Mutating a nanobody against a Rap1a immunity protein domain-containing protein

Target, Rap1a immunity protein domain-containing protein: MRHLPRLLMLVTIVSCPAAEQMKVGDLYKMCTSSNQIDKTACSFYVLGVFEGAGLGAGAVRDKSGTFRELKDKPFCVPEGLSSAAMELVVKMKMGEDLAVYPQDREMPAVSFVIGVIVHEFPCQKAN

Starting nanobody, numbered sequentially rather than by an antibody scheme: EVQLVESGGGVVQPGGSLRLSCVASRIPDSRRWLAWYRQTPGNQRDWLATIFRFGFTFYADSVKGRFTVSRDNAKNTVYLQMNSLRPEDTALYYCRDGFHDYWGQGTLVTVSS

Predicted structure:
């Protein structure tokens, strides 16, 4: 008779946690902090959303499954725009909005940042 | 100047559906975004959903999976499709133009058992 004591199977469940959605309130705290780490995190978040939105808008698949390049870009960045200027615009718009609509602190920060970018950096019409 | 007019509100049974419309005059630039909010008496307006020109959409957790925002640029119209309506969805529903304080007058949705 053979018995086999098995195991030791320590299955560490390494799950990818659902990505926590940064909220406007959290981003605003980082952007208005006197702490340099927070200010840097604000700058990279805004830049990351900006670069991600630009990349994601370069091509889309229509409902038929056919890839097409967007004819109108969602935004157009002026040459020479600094990341510091972009962060300042985002910070000011969050402050203005939250002063009137404090419940917007619960809005996803990515939605708000994309909204600022598409509003402030429209593409000029071709001549 | 943007003018926003909401419509499509009404009385519906729990579990029912409604489609709200927001017609925006003078949306000269399809790069703008529009958002839906709702308000119950005595409370501030709550954000529900946002749509961007290229089909980017975002939803509040309270309506995700039940509400769908869509856009018809040819008609300058944004829609809010509301399914599986609940009594707590009873509210005055507004559309908003991005960061400007351009709001419609609202359309009332009543979900009564």

All structures and binding changes here were predicted by a computational model, and none was measured.

1. The way I saw it, F58Q was a predicted loss for binding. In the binder's CDR2, Phe58 had rested against target Val110 and Ser111, whereas the glutamine could not be placed reliably. A flexible, polar amide was probably a poor substitute for a ring covering the valine. The starting sequence remained the working design.

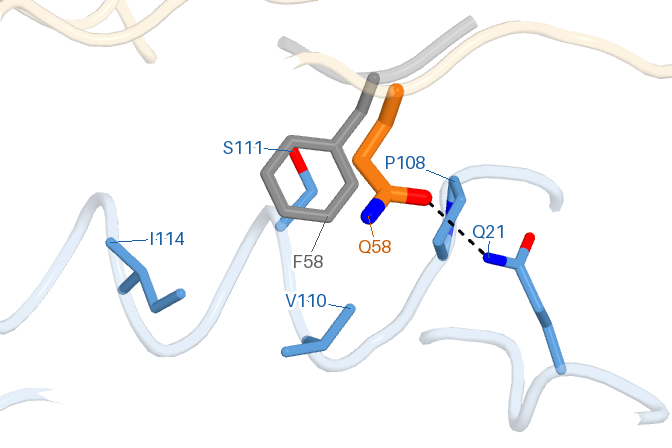
F58Q beside target Pro108, Val110, Ser111 and Ile114, with the old side chain gray, the new one orange and target residues blue. Throughout, dashed lines are the polar contacts of just the one model drawn; the text counts only contacts that most of the models share.

2. Flagging R31W: in the model, probably indistinguishable from the working design. Arg31, in the binder's CDR1, had leaned on target Pro74 and Pro122, and the tryptophan found no lasting partner. Those arginine contacts apparently contributed little, and the large ring offered nothing in their place. The mutation was not kept.

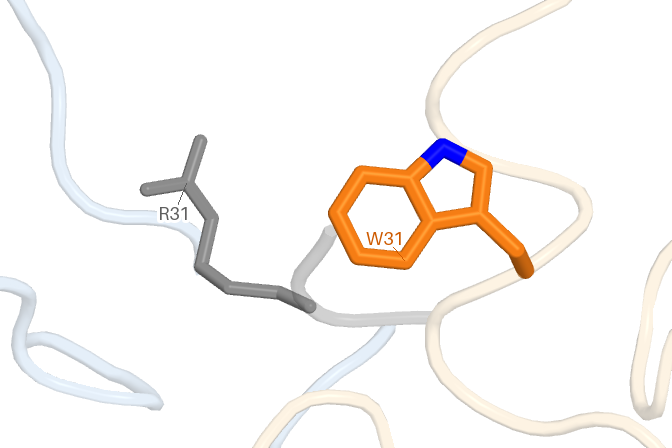
R31W, with the old binder laid onto the new pose and no target residue near enough to draw.

3. Note re R53F: it improved predicted affinity for the target. Binder Arg53, in CDR2, had formed a salt bridge with target Asp72; the phenylalanine gave that up and settled against target Pro74. Aromatic faces pair well with proline rings, while an exposed salt bridge competes with water, which may explain why the trade paid. R53F entered the working design.

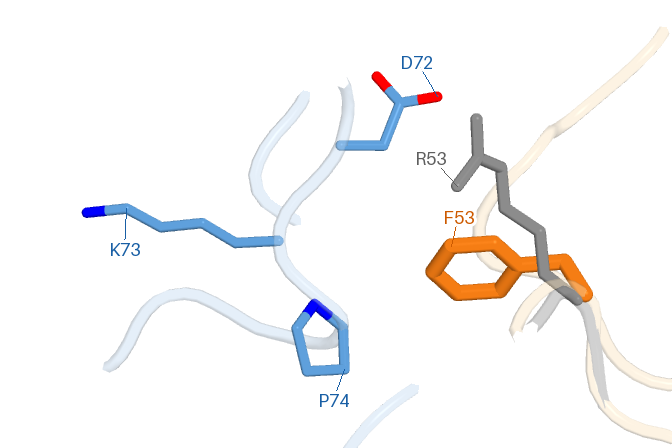
R53F with target Asp72, Lys73 and Pro74.

4. With R96Q, the binder was predicted to hold the target less avidly. Arg96, in the binder's CDR3, had made salt bridges with target Asp97 and Asp104 while lying against target Tyr101. Glutamine kept none of this, and the pose shifted. Binder Phe53, Phe58 and Phe99 found new contacts, but binder Phe52 left target Gly115, and binder Phe54 left target Pro74 and Val118. The likely cause was the loss of a long, positive side chain between the aspartates. Arg96 stayed.

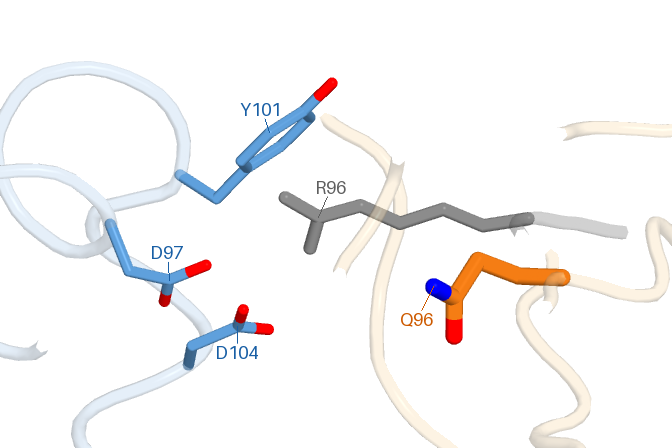
R96Q with target Asp97, Tyr101 and Asp104.

5. D29R, F54I and R96L on the target: probable impairment, as modelled. In the binder's CDR1, Arg29 only grazed target Asp72, where the aspartate had made no stable contact. Binder Ile54, in CDR2, lost the ring's contacts with target Pro74 and Val118, and binder Leu96 lost the salt bridges. The pose moved, and binder His100 formed a hydrogen bond to target Asp97 while binder Asp101 let go of target Tyr101. Step 4 made the missing arginine a suspect, though the effects could not be separated. All three mutations were dropped.

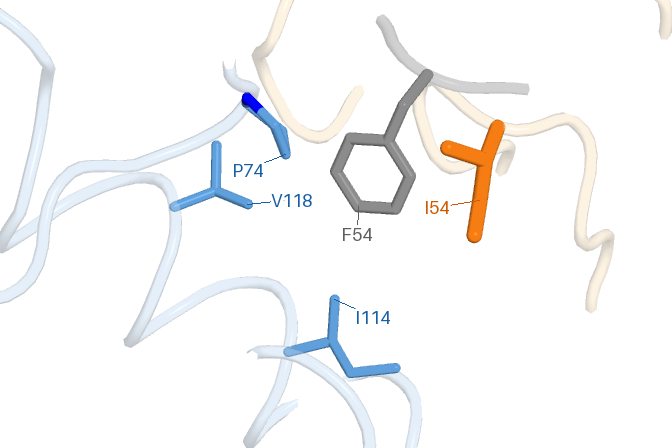
F54I with target Pro74, Ile114 and Val118.

6. The way I saw it, F52I was a predicted gain for binding. Binder Phe52, in CDR2, had covered target Ile114, Gly115 and Val118, and isoleucine kept only Ile114. Nearby, however, binder Trp33 gained a hydrogen bond to the backbone of target Ser111, binder Thr50 also bonded to that serine, and binder Arg32 reached target Val118. Binder Phe54, His100 and Asp101 each lost some packing. I inferred that the smaller hydrophobic side chain let its neighbours sit better on the target helix. F52I joined R53F in the working design.

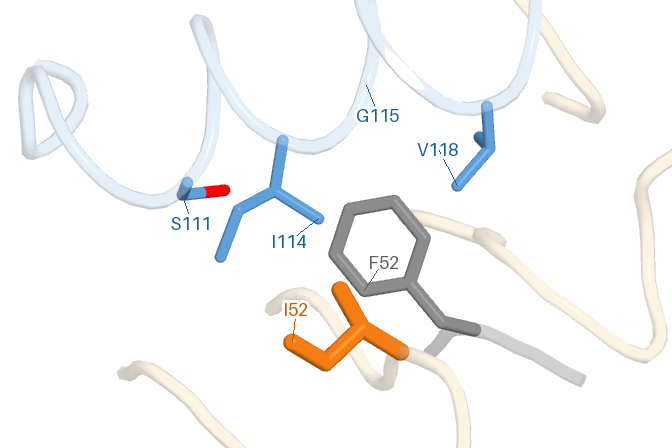
F52I with target Ser111, Ile114, Gly115 and Val118.

7. Flagging F99A: its computed binding was probably no different from the working design's. Binder Phe99, in CDR3, had lain across target Phe112, Gly115, Val116 and His119. Alanine held on to none of them, and the only gain was binder Phe54 meeting target Leu70. The contacts did not explain why losing so much packing cost so little. The mutation was not adopted at this step.

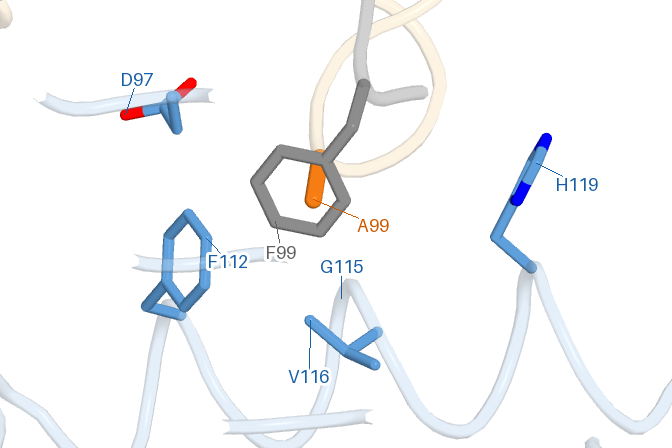
F99A with target Phe112, Gly115, Val116 and His119.

8. Note re R31V, W33Y and R96K: together they greatly weakened predicted affinity. Binder Val31 lost a faint touch on target Asp72. Also in CDR1, binder Tyr33 stayed on target Gly115 but lacked the tryptophan's contact with target Met107 and its hydrogen bond to the Ser111 backbone. Binder Lys96, although still positive, held neither target Asp97 nor Asp104. That suggested the site suited arginine's broad, forked head better than a simple charge, but no single mutation could be blamed. The set was discarded.

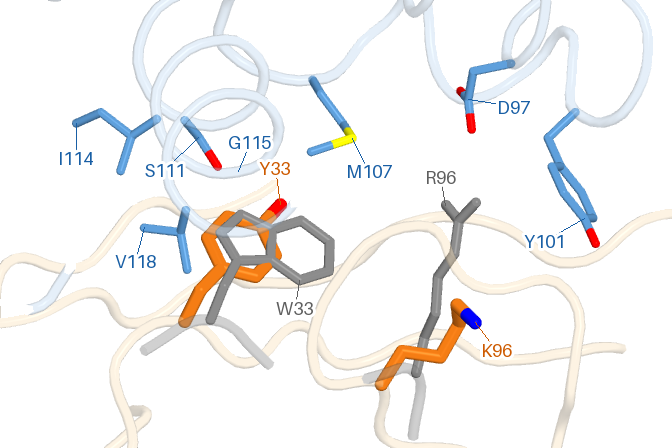
W33Y and R96K with target Asp97, Tyr101, Met107, Ser111 and Gly115.

9. With R32K, the binder was expected to bind much as before. Binder Arg32, in CDR1, had lain against target Pro74 and Val118 and hydrogen-bonded to the backbone of each. Lysine, similarly long and positive, preserved everything except the bond to Val118, which seemed dispensable. The working design was unchanged.

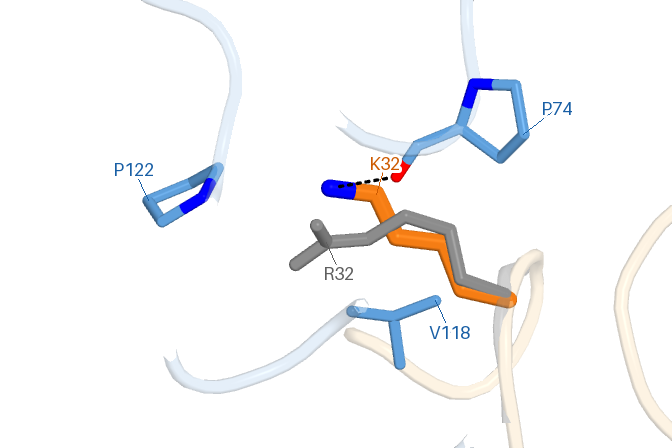
R32K with target Pro74, Val118 and Pro122.

10. R31G on the target: a probable wash in the prediction. Binder Arg31 had only brushed target Asp72, and glycine made no lasting contact. Elsewhere, binder His100 came against target His119 and hydrogen-bonded to it. As in step 2, the side chain at position 31 appeared to matter little. The mutation was left out.

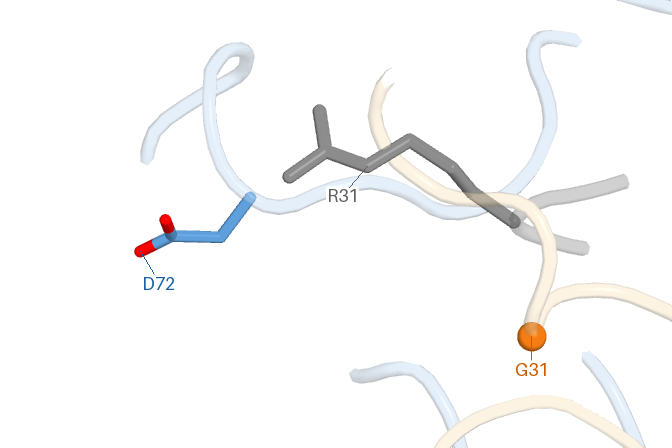
R31G with target Asp72.

11. The way I saw it, R32Y was a non-event for predicted binding. The binder's tyrosine still rested on target Pro74 and Val118 but lacked the arginine's hydrogen bonds to their backbone. Together with step 9, this suggested that those bonds brought little net benefit, perhaps because water could satisfy the same groups. The tyrosine was not carried forward.

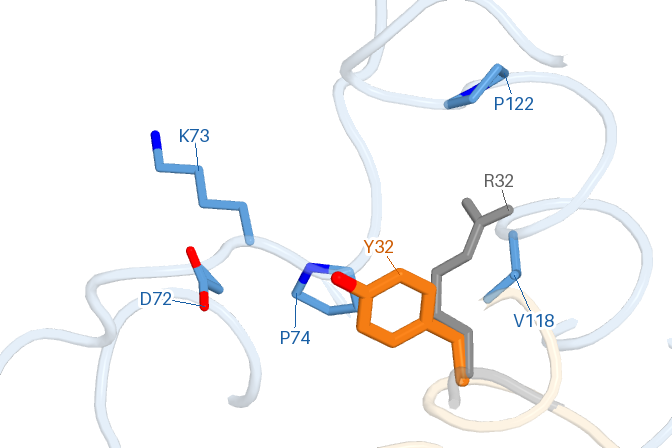
R32Y with target Asp72, Pro74, Val118 and Pro122.

12. Flagging R32K, G98L and F99A: in the model, probably tighter than the working design. In CDR3, binder Leu98 reached target Met107, where glycine had had no stable partner, and binder Ala99 kept only target His119 from the phenylalanine's patch. Binder Lys32 disengaged as the pose shifted. Binder Trp33 gave up target Met107 and the Ser111 bond and moved onto target Phe112 and Val116, while the backbone of binder Arg31 bonded to target His119. Possibly the alanine made room for Trp33 as the leucine took over Met107. R32K and F99A had each been neutral alone, but G98L had not been isolated, so the credit went to the combination. All three entered the working design.

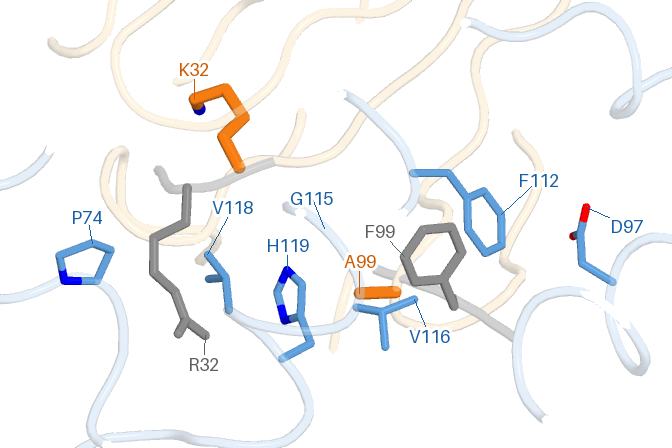
F99A and R32K with target Pro74, Phe112, Val116, Val118 and His119.

13. Note re F58T, R96T and D101L: they sharply weakened predicted affinity. Binder Thr58 kept target Pro108 but lost Val110 and Ser111, and binder Thr96 lost the salt bridges to target Asp97 and Asp104. In CDR3, binder Leu101 touched target His119, whereas the aspartate had hydrogen-bonded to target Tyr101. The pose changed too, taking binder Trp33 off target Phe112 and Gly115. The result fitted the losses at positions 58 and 96 in steps 1 and 4, though each mutation's share was unknown. None was kept.

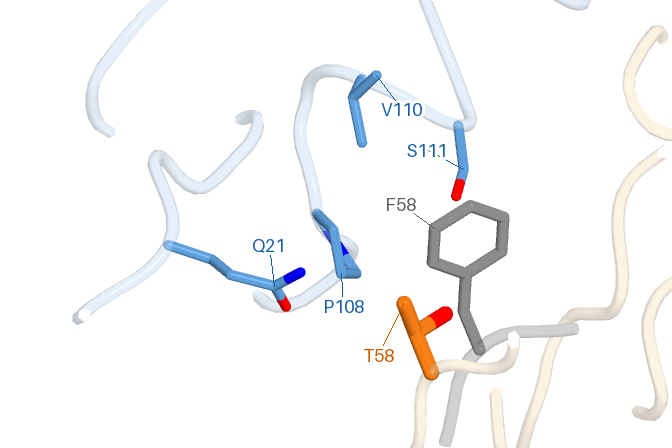
F58T with target Gln21, Pro108, Val110 and Ser111.

14. With D101W, the modelled binder held the target less avidly. The tryptophan lay against target Asp97 and Tyr101 but did not reproduce the hydrogen bond from binder Asp101 to that tyrosine. Binder Trp33 regained its bond to target Ser111, yet the backbone bonds from binder Arg31 to target His119 and from binder Arg45 to target Gln103 disappeared. Extra bulk seemed a poor exchange for a well-placed hydrogen bond acceptor. The binder kept Asp101.

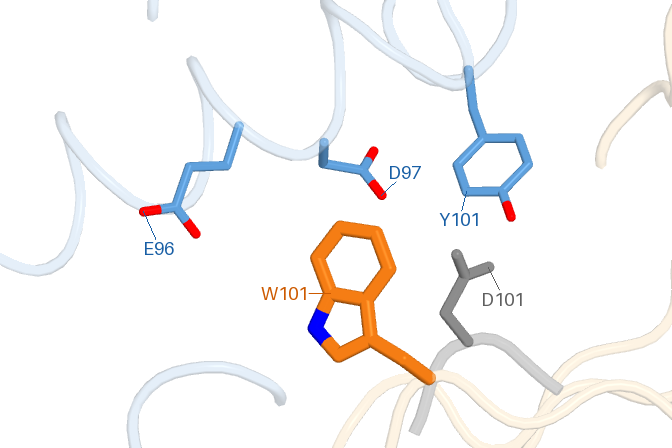
D101W with target Glu96, Asp97 and Tyr101.

15. R31Q, A35L and D101I on the target: probable impairment, and a large one in the prediction. Binder Gln31 lost the arginine's hydrogen bonds with target Val118 and His119, and binder Ile101 lost hold of target Tyr101. In CDR1, binder Leu35 reached target Met107, which the alanine had not, but binder Leu98 came off that same methionine. The leucines may have competed for one surface while polar contacts were stripped away, although the causes could not be told apart. The working design stood.

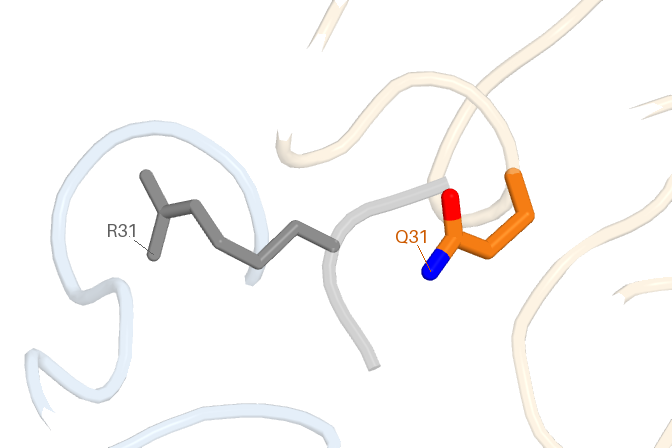
R31Q, with the old binder overlaid on the new pose and no target residue within drawing range.

16. The way I saw it, W33H was a computed loss for binding. Binder Trp33 had spread over target Phe112, Gly115, Val116 and His119. Histidine touched target Ile114 and Gly115 and hydrogen-bonded to the backbone at Ser111 and Gly115. Binder Ser30 gained contacts with target Leu70, Asp72 and Pro74, while binder Arg31, Arg45 and Trp47 each lost some. The new polar bonds apparently could not replace a broad indole covering a largely nonpolar stretch of helix. Trp33 was retained.

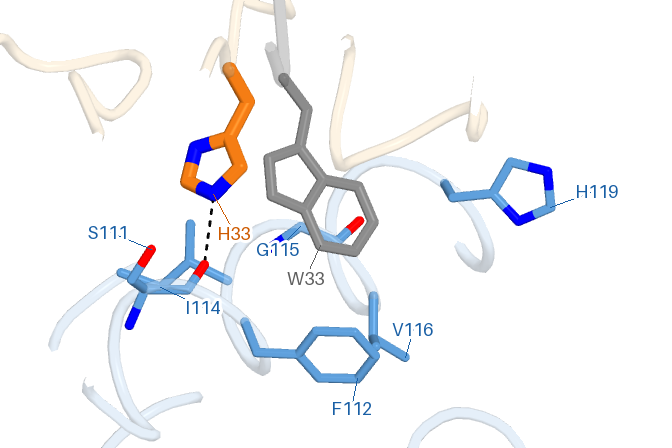
W33H with target Ser111, Phe112, Ile114, Gly115, Val116 and His119.

17. Flagging L98S: predicted binding was probably level with the working design's. Binder Leu98 had touched target Met107, and in a shifted pose the serine sat by target Gly115. Binder Trp33 left target Phe112 and Val116, while binder Lys32 engaged target Pro74 and Val118. These changes may have offset each other, and they argued against treating the leucine's contact as essential to the gain in step 12. Leu98 stayed.

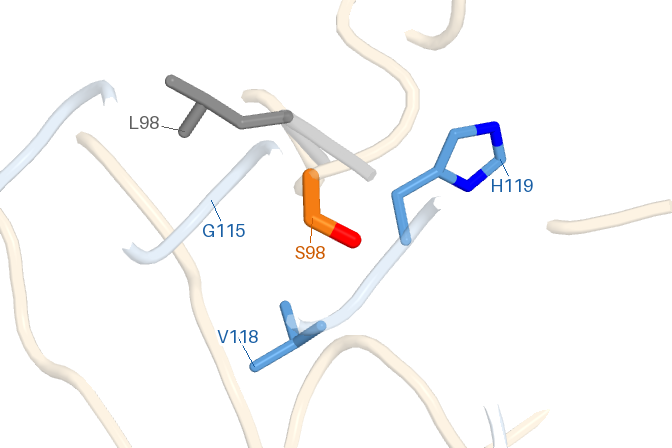
L98S with target Gly115, Val118 and His119, the old binder laid onto the new pose.

18. Note re D101T: it weakened modelled affinity for the target. The binder's threonine still touched target Tyr101 but no longer hydrogen-bonded to it. Binder Tyr37 lost its packing against target Asp104, and binder Arg31 and Trp33 lost contacts with target His119 as binder His100 reached it. A small polar residue had now fared poorly here, as had a large aromatic one, which pointed to the carboxylate's hydrogen bond as the useful feature. The mutation was rejected.

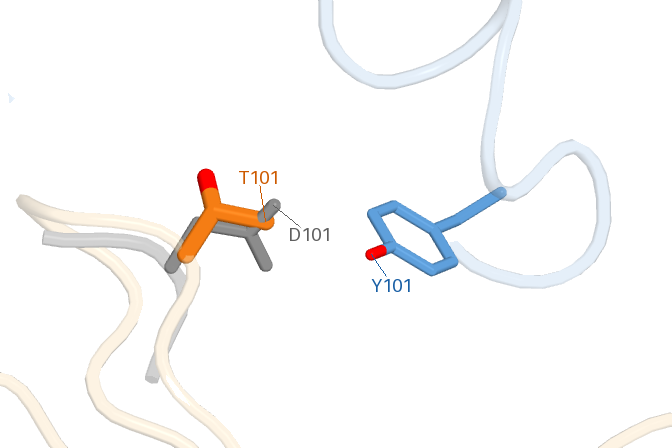
D101T with target Tyr101.

19. With S30G, the binder was predicted to bind about as before. Binder Ser30, in CDR1, had only skimmed target Pro74 and Val118, and glycine made no stable contact. Target His119 lost its bond to the backbone of binder Arg31 and its contact with binder Trp33. Since that cost nothing evident here, the same losses probably did not account for steps 14 and 18. Ser30 was kept.

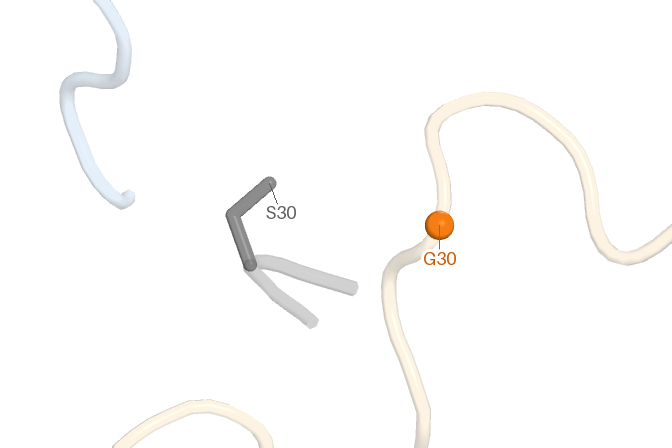
S30G, with the old binder superimposed on the new pose and no target residue close enough to show.

The best design was the one from step 12, carrying R32K, F52I, R53F, G98L and F99A. It was predicted to bind far better than the starting nanobody, and its interface was modelled with confidence.

Final sequence: EVQLVESGGGVVQPGGSLRLSCVASRIPDSRKWLAWYRQTPGNQRDWLATIIFFGFTFYADSVKGRFTVSRDNAKNTVYLQMNSLRPEDTALYYCRDLAHDYWGQGTLVTVSS

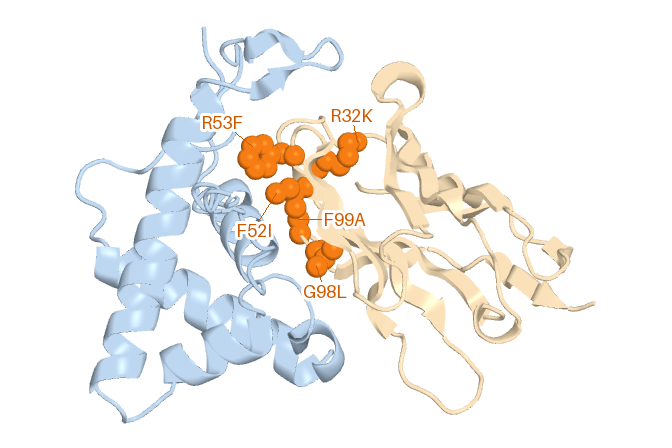
The whole final complex, with the target pale blue, the binder pale orange and the side chains that differ from the start as orange spheres.

On the polar side of the site, the predictions favored arginine at binder position 96, bridging target Asp97 and Asp104. No replacement, including lysine, kept those salt bridges. They also favored aspartate at binder position 101, hydrogen-bonded to target Tyr101. The binder's framework supported this region through Tyr37, Arg45, Trp47 and Trp103, which met the target between Tyr101 and Pro108, although none of these was mutated to test its worth.

On the nonpolar side, the predictions favored hydrophobic side chains of a fitting size. The binder did best with tryptophan at 33 over target Phe112, Gly115 and Val116, and with phenylalanine at 58 over target Pro108, Val110 and Ser111. Isoleucine was preferred to phenylalanine at binder position 52, beside target Ile114, and phenylalanine to arginine at 53, beside target Pro74. Binder Lys32, Leu98 and Ala99 helped as a set, while single mutations at binder positions 30, 31, 32, 98 and 99 made little difference.

The predictions disfavored removing binder Arg96 or Asp101, and replacing the rings at binder positions 33 and 58 with smaller, more polar side chains, even when new contacts appeared elsewhere.